Reading a minibinder's interface with a bacterial microcompartment protein

The starting design is a helical minibinder of 69 residues that lays its third helix across the target, a bacterial microcompartment domain-containing protein from Bacillota.

Target sequence: MTYGAFGLVEVLGEANAVLVLDRMLKTAEVFYETQDTKCGGHALIFVSGSVSAVTAAVESVKLAPPCKVFQTAVISNPSQEMVQIVEGFKARNKSKRAYEKGQQPYGKLSFFDFMLLW

Starting design: NIFKRLLRVVLEGKGKKSLEEIREELKKIMKENLSPKELENIDEQIEYALAWLFAIADNKEEAEEVLSQ

The two are predicted to dock like this:
Amino acid sequence: MTYGAFGLVEVLGEANAVLVLDRMLKTAEVFYETQDTKCGGHALIFVSGSVSAVTAAVESVKLAPPCKVFQTAVISNPSQEMVQIVEGFKARNKSKRAYEKGQQPYGKLSFFDFMLLW
Amino acid sequence: NIFKRLLRVVLEGKGKKSLEEIREELKKIMKENLSPKELENIDEQIEYALAWLFAIADNKEEAEEVLSQ
């Protein structure tokens, strides 16, 4: 799969990830690829699009951050390895979601998912 | 400086070694330098590290600046 650019943004917590993602989606024509939260609560958001769209979205977040932003990157014409890394995050998230859903006794969201989303 | 070591592994391996080979090399270095608590989540930490290291490696000017520190 060929991508024009990736945008990466790291924030604390999934609620802040929603704020940043919302800003990026409203700023330019970028597409959400995936995100993941490591232990310690940092969330890393991956978006894709044209170089210009991704640059505009990431710059909007840097210039007027809706929350604390730890780090950003814009990767133009990403390497095959970078694409594999992003696709790996996407695949692991689909597996994690299926596993958690099968083990969650609560309706459509666990209380952890609900608390982190909003 | 462990971050510079990790970045060198990526820069030297990119385009020459498989992502899996690079991942295993990074893992060896990180295991030498992480506390027992940090090692509990090594696989997650490796993937985060890979994302940021390749973000830098795909930008040669940024990679050279980091290594020059």

Along that helix, the binder's Tyr48, Ala51, Trp52 and Ala55 face the target's strands, while Glu47, Leu50 and Phe54 meet the helical stretch from the target's Glu81 to Arg92. All structures and binding effects here are computed, so experiments might tell a different story. Each mutant is made from and compared with the reference, the best design so far.

What happens when Y48N, W52H and F54T are made together? The binder's Tyr48 hydrogen-bonds to the backbone of the target's Asp36 and His42. Trp52 lies against the target's Leu8, Leu44, Gln71 and Thr72 and hydrogen-bonds to its Glu10, and Phe54 rests on the target's Glu81 and Ile85. Computed binding goes down sharply, and no reliable pose emerges. Shrinking three aromatic side chains probably removes too much buried surface, though their separate roles cannot be told apart.

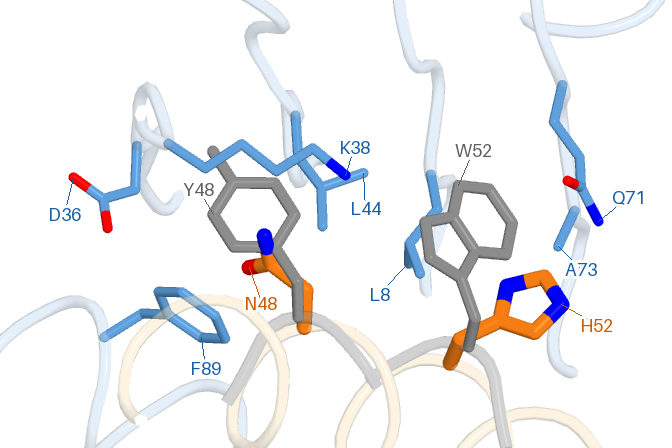
Y48N and W52H overlaid on the reference pose near the target's Leu8, Asp36 and Leu44, with old side chains gray, new ones orange and target residues blue. Here and below, any dashes link polar atoms that lie close in one sampled model; some don't hold up in repeat predictions, and the text doesn't count them.

How does a mutant with E47D, Y48V and D58E fare? Besides Tyr48, this alters the binder's Glu47, which forms a salt bridge with the target's Arg92, and Asp58, which touches the target's Ile75 and hydrogen-bonds to its Ser79. Predicted affinity is about the same, and the reference stays. Both new acids keep their predecessors' contacts. Val48 gives up the hydrogen bonds but meets the target's Phe111, which may compensate.

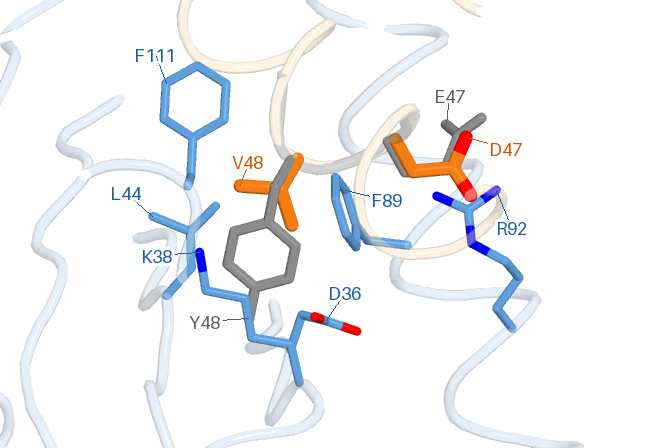
Y48V and E47D, with the old binder overlaid on the new pose, near the target's Asp36, Arg92 and Phe111.

What do K14R, E44R and A55K do? The binder's Lys14 grazes the target's Ser79 and Glu81, Glu44 hydrogen-bonds to the backbone of the target's Cys39, and Ala55 sits against the target's Ile75. The combination is strongly disfavored by the calculation and yields no dependable pose. Lysine may be too long for alanine's space, or Arg44 may repel the target's Lys38, but neither is tested alone.

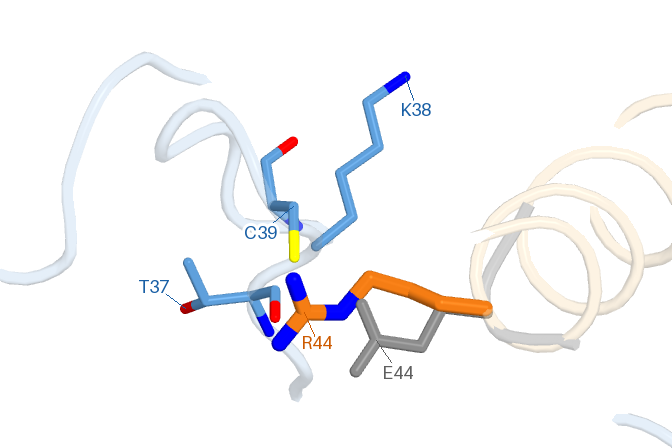
E44R overlaid on the reference pose beside the target's Thr37, Lys38 and Cys39.

What follows from Y48H, A51S and W52Y? The binder's Tyr48 and Trp52 both lean on the target's Leu44, and Ala51, between them, touches the target's Phe46 and Phe89. This mutant is predicted to bind far worse, with no trustworthy placement. Keeping rings at 48 and 52 is not enough here, perhaps because the smaller rings and polar serine suit this largely hydrophobic surface poorly.

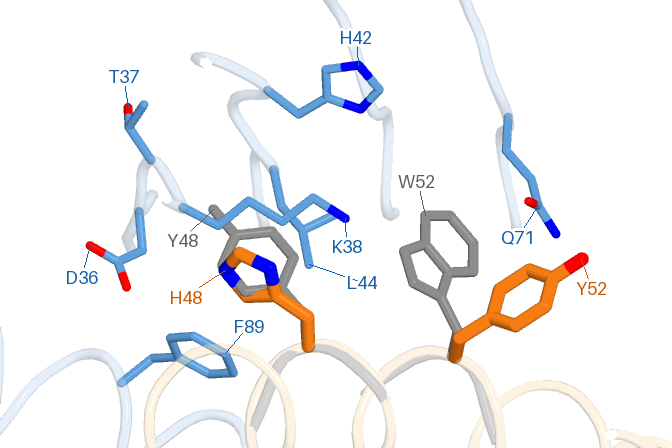
Y48H and W52Y overlaid on the reference pose near the target's Asp36, His42, Leu44 and Gln71.

What is the effect of N41I, E47A and A51I? The binder's Asn41 touches the target's Cys39, Glu47 pairs with the target's Arg92, and Ala51 faces the target's Phe46 and Phe89. Predicted affinity is much lower. Ile41 still touches Cys39, Ala47 loses the salt bridge, and Ile51 additionally reaches the target's Leu8, Leu44, Met82 and Ile85. Extra contact need not mean a better fit: the lost charge pair, crowding at 51, or both could be responsible.

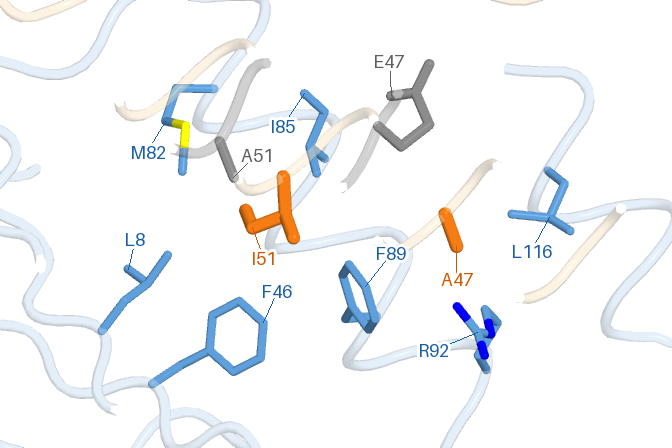
A51I and E47A near the target's Leu8, Phe46, Met82, Ile85, Phe89 and Arg92.

Where does E65K lead? The binder's Glu65, in the fourth helix, has no lasting contact with the target. Computed binding is essentially unchanged, and the change is not kept. Lys65 also stays clear of the target, which probably explains why the charge reversal matters so little.

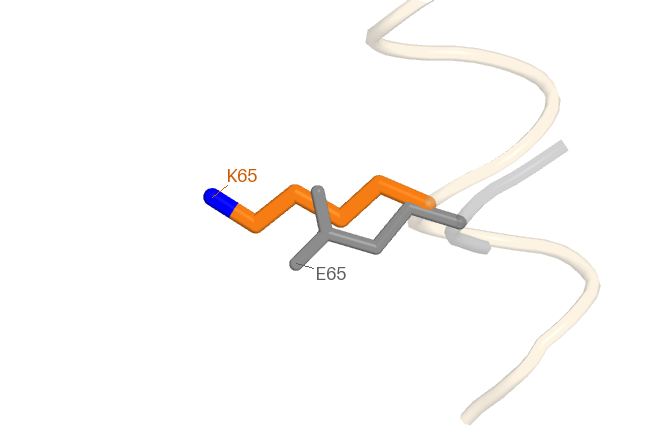
E65K, with no target residue close enough to be drawn.

What about F54Q alone? The binder's Phe54 covers the target's Ile85 and lies along its Glu81. The change is predicted to impair binding severely, and the model finds no convincing pose. This isolates position 54 and suggests that a polar amide cannot replace the ring's hydrophobic packing.

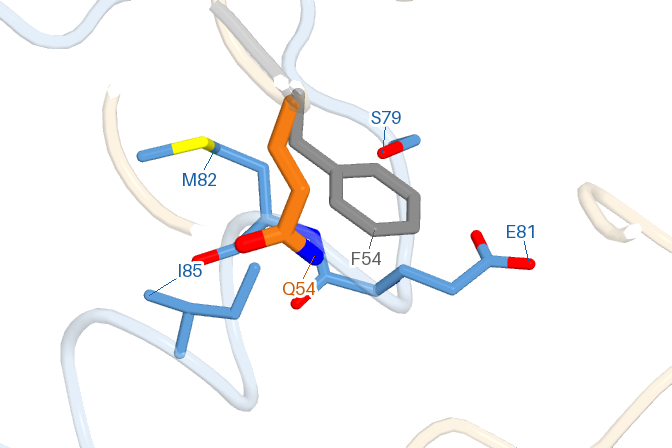
F54Q overlaid on the reference pose near the target's Ser79, Glu81, Met82 and Ile85.

How does K14F affect the complex? The binder's Lys14, in a loop, only brushes the target's Ser79 and Glu81. Computed binding falls steeply. Phe14 presses against both residues, but the pose shifts, and the binder loses the backbone hydrogen bonds from Gly15 to the target's Glu81 and from Asp58 to the target's Ser79. The ring seems to disrupt a polar edge of the interface.

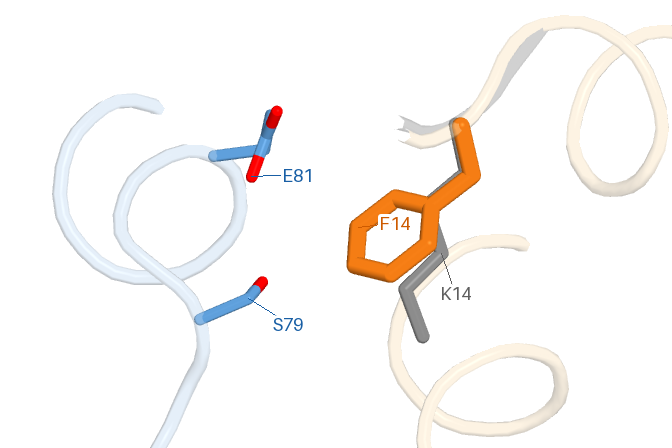
K14F, with the old binder overlaid on the new pose, beside the target's Ser79 and Glu81.

What comes of F3M, E44D and Q45L? The binder's Phe3 and Gln45 make no persistent target contact, while Glu44 bonds to the backbone of the target's Cys39. This mutant is predicted to bind better and becomes the reference. In a shifted pose, Met3 meets the target's Phe112, Met115 and Leu116, Asp44 its Lys38, and Leu45 its Cys39, Phe111 and Phe114. The binder's Ile2, Met30 and Leu34 also reach the target's Trp118. Engaging this hydrophobic C-terminal tail likely explains the gain, though no single change can claim it.

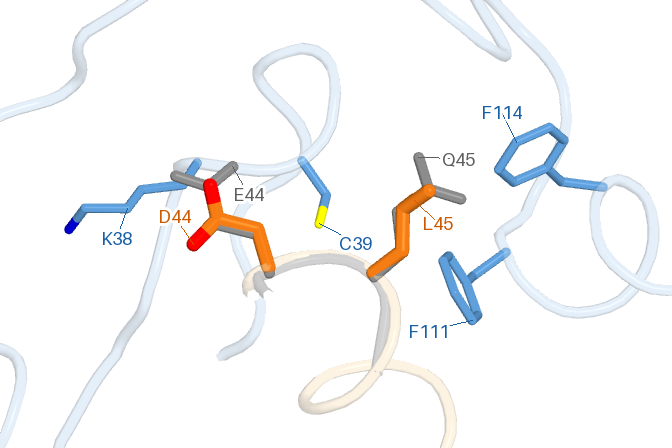
E44D and Q45L, with the old binder overlaid on the new pose, near the target's Lys38, Cys39, Phe111 and Phe114.

What does G13H do? The binder's Gly13 ends the first helix and only just reaches the target's Glu81. Predicted affinity is lower. His13 finds no stable partner, the pose moves, and the binder's Ile2 and Met30 leave the target's Trp118, although Met3 picks it up. Glycine may permit a turn that histidine makes less easily.

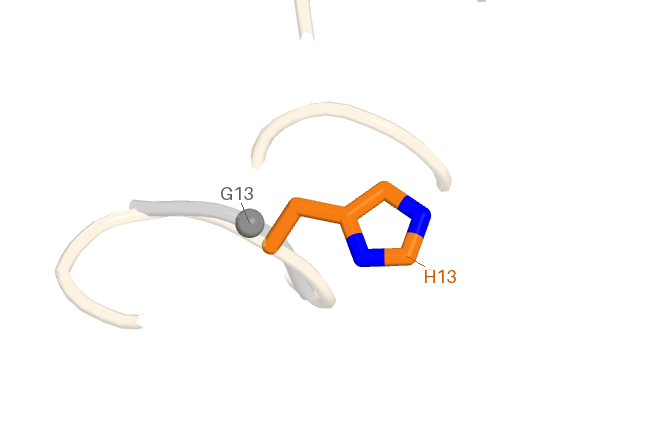
G13H, with no target residue near enough to appear.

How does F54I compare? The binder's Phe54 still lies on the target's Glu81 and Ile85. The change is disfavored by the calculation. Ile54 keeps both contacts and adds the target's Met82, but the binder's Leu19 loses the target's Ile85 and some tail contacts lapse. Together with F54Q, this suggests that the site rewards a broad, flat ring beyond hydrophobicity alone.

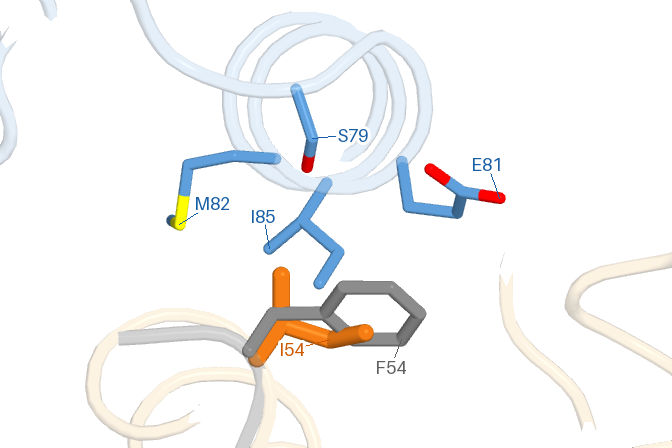
F54I beside the target's Ser79, Glu81, Met82 and Ile85.

What happens with D58E on its own? The binder's Asp58 touches the target's Ile75 and hydrogen-bonds to both the side chain and backbone of its Ser79. Computed binding goes up, and this mutant becomes the reference. Glu58 keeps those interactions and reaches the target's Met82, while the binder's Ile2 and Met30 gain the target's Phe114 as other tail contacts are lost. The extra methylene may give a more comfortable reach. The benefit may depend on context, since the earlier mutant containing D58E came out level.

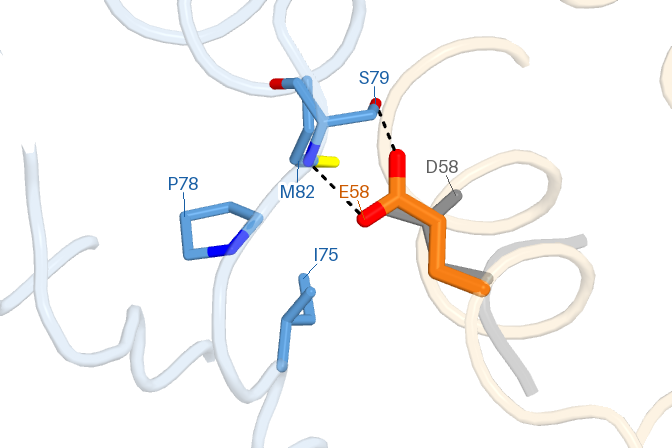
D58E near the target's Ile75, Pro78, Ser79 and Met82.

What do I2N, N41D and D44Y bring? The binder's Ile2 rests on the target's Phe114 and Trp118. Asn41 now touches the target's Lys108 and bonds to its Leu109 backbone, and Asp44 contacts the target's Lys38 and Cys39 and pairs with its Arg92. The set is predicted to impair binding. Asn2 scarcely touches the tail, Asp41 pairs with Lys38 instead, and Tyr44 lies against Lys38 without the Arg92 salt bridge. The binder's Met30, Asn33 and Leu34 all lose the target's Phe114, so a looser hold on the tail is a plausible cause.

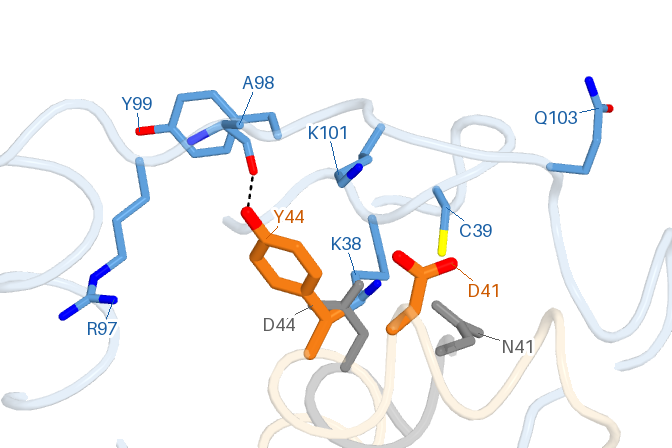
D44Y and N41D near the target's Lys38, Cys39, Arg97 and Tyr99.

How do M3F, Y48R and E58D work out? The binder's Met3 touches the target's Met115, Tyr48 hydrogen-bonds to the target's Asp36 and His42, and Glu58 holds the target's Ser79. Predicted affinity stays about level, so the reference stands. Phe3 contacts the target's Phe111 and Met115, and Asp58 loses the target's Met82. Arg48 keeps the backbone hydrogen bonds and forms salt bridges with the target's Glu10 and Asp36, which may offset the return to the shorter acid at 58.

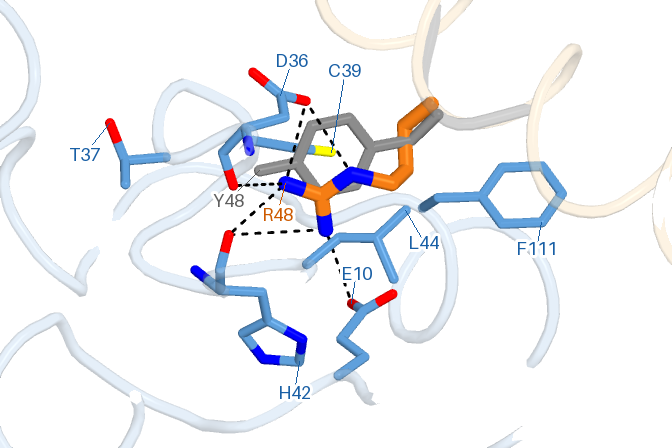
Y48R near the target's Glu10, Asp36, His42, Leu44 and Phe111.

What results from E38P? The binder's Glu38, early in the third helix, lies against the target's Leu109. Computed binding drops a long way. Pro38 has no lasting target contact, the binder's Ile2 leaves the target's Phe114 and Trp118, and Met30 leaves the target's Phe111. Proline lacks a backbone amide hydrogen and may distort the region that receives the tail.

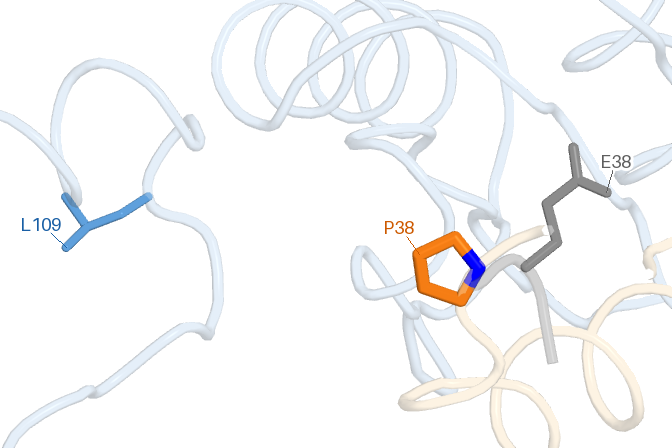
E38P beside the target's Leu109.

And E20K? The binder's Glu20, in the second helix, makes no regular contact with the target. The mutant is predicted to bind worse. Lys20 makes none either, and the only new contact is between the binder's Ala51 and the target's Phe89. The contacts do not explain this result.

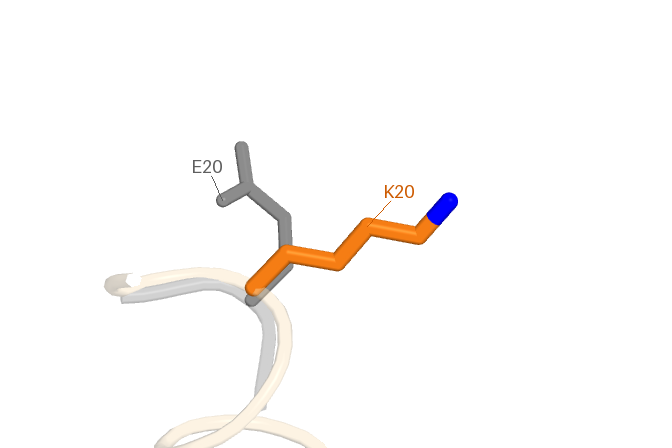
E20K, with no target residue within drawing range.

What is the outcome of E47D, F54Q and A55S? The binder's Glu47 lies on the target's Phe89 and Arg92, Phe54 on its Glu81 and Ile85, and Ala55 on its Ile75. The calculation heavily disfavors this mutant. It adopts a different pose, with Asp47 paired to the target's Lys38, Ser55 bonded to the target's Arg92, and Gln54 without a stable partner. F54Q is the likeliest cause, given its large effect alone in the starting design.

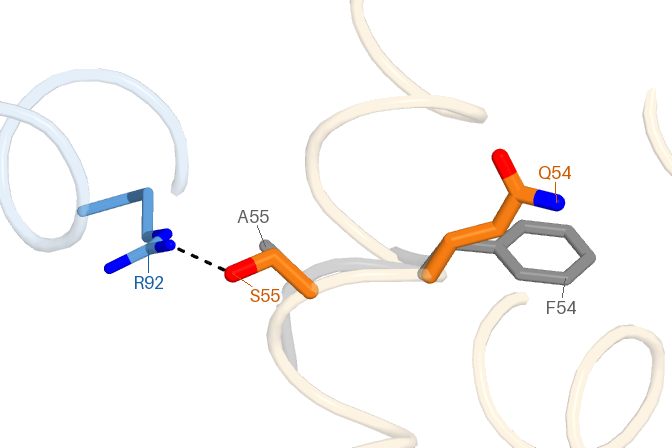
A55S and F54Q, with the old binder overlaid on the new pose, near the target's Arg92.

What difference does I2L make? The binder's Ile2 contacts the target's Phe114 and Trp118. Predicted affinity is lower. Leu2 keeps only Phe114, which also gains the binder's Met3 but loses Met30, Asn33 and Leu34. As the two side chains are isomers, isoleucine's branching probably helps seat the tail.

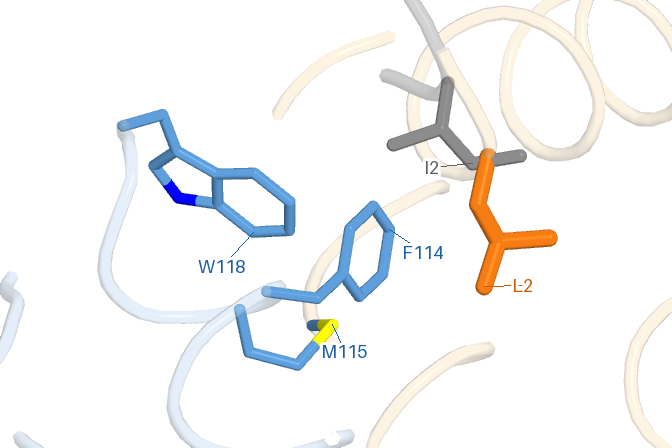
I2L near the target's Phe114, Met115 and Trp118.

The best design overall carries F3M, E44D, Q45L and D58E. It has a confidently modelled interface and is predicted to bind far better than the starting design.

Final design: NIMKRLLRVVLEGKGKKSLEEIREELKKIMKENLSPKELENIDDLIEYALAWLFAIAENKEEAEEVLSQ

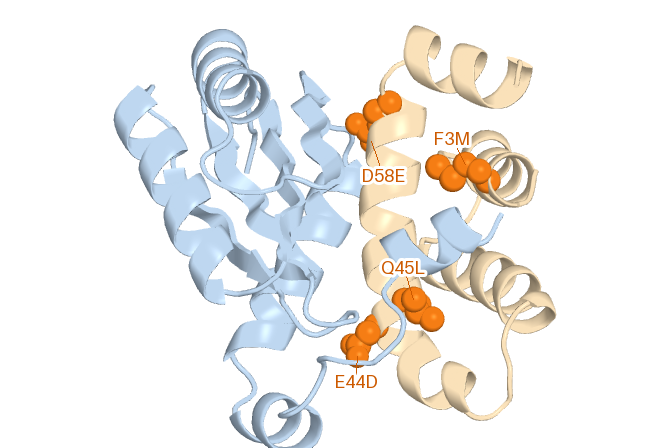
The final complex, with the target pale blue, the binder pale orange and side chains that differ from the start as orange spheres.

The predictions favor a hydrophobic third helix edged with polar contacts. Binder position 54 wants phenylalanine over the target's Ile85. Trp52 on the strands and the small Ala51 and Ala55 are worth keeping, though they are altered only in combinations. Position 48 looks more flexible, with tyrosine, valine and arginine all appearing in mutants that hold their own. Acids suit positions 44 and 47 near the target's Arg92, and glutamate suits 58 at the target's Ser79.

The predictions also favor gathering the target's tail, especially Phe111, Phe114 and Trp118, against hydrophobic binder residues such as Ile2, Met30 and Leu45, with methionine or phenylalanine at 3. They argue against a polar residue at 54, proline at 38, histidine at 13, phenylalanine at 14, leucine at 2 and, for unclear reasons, lysine at 20.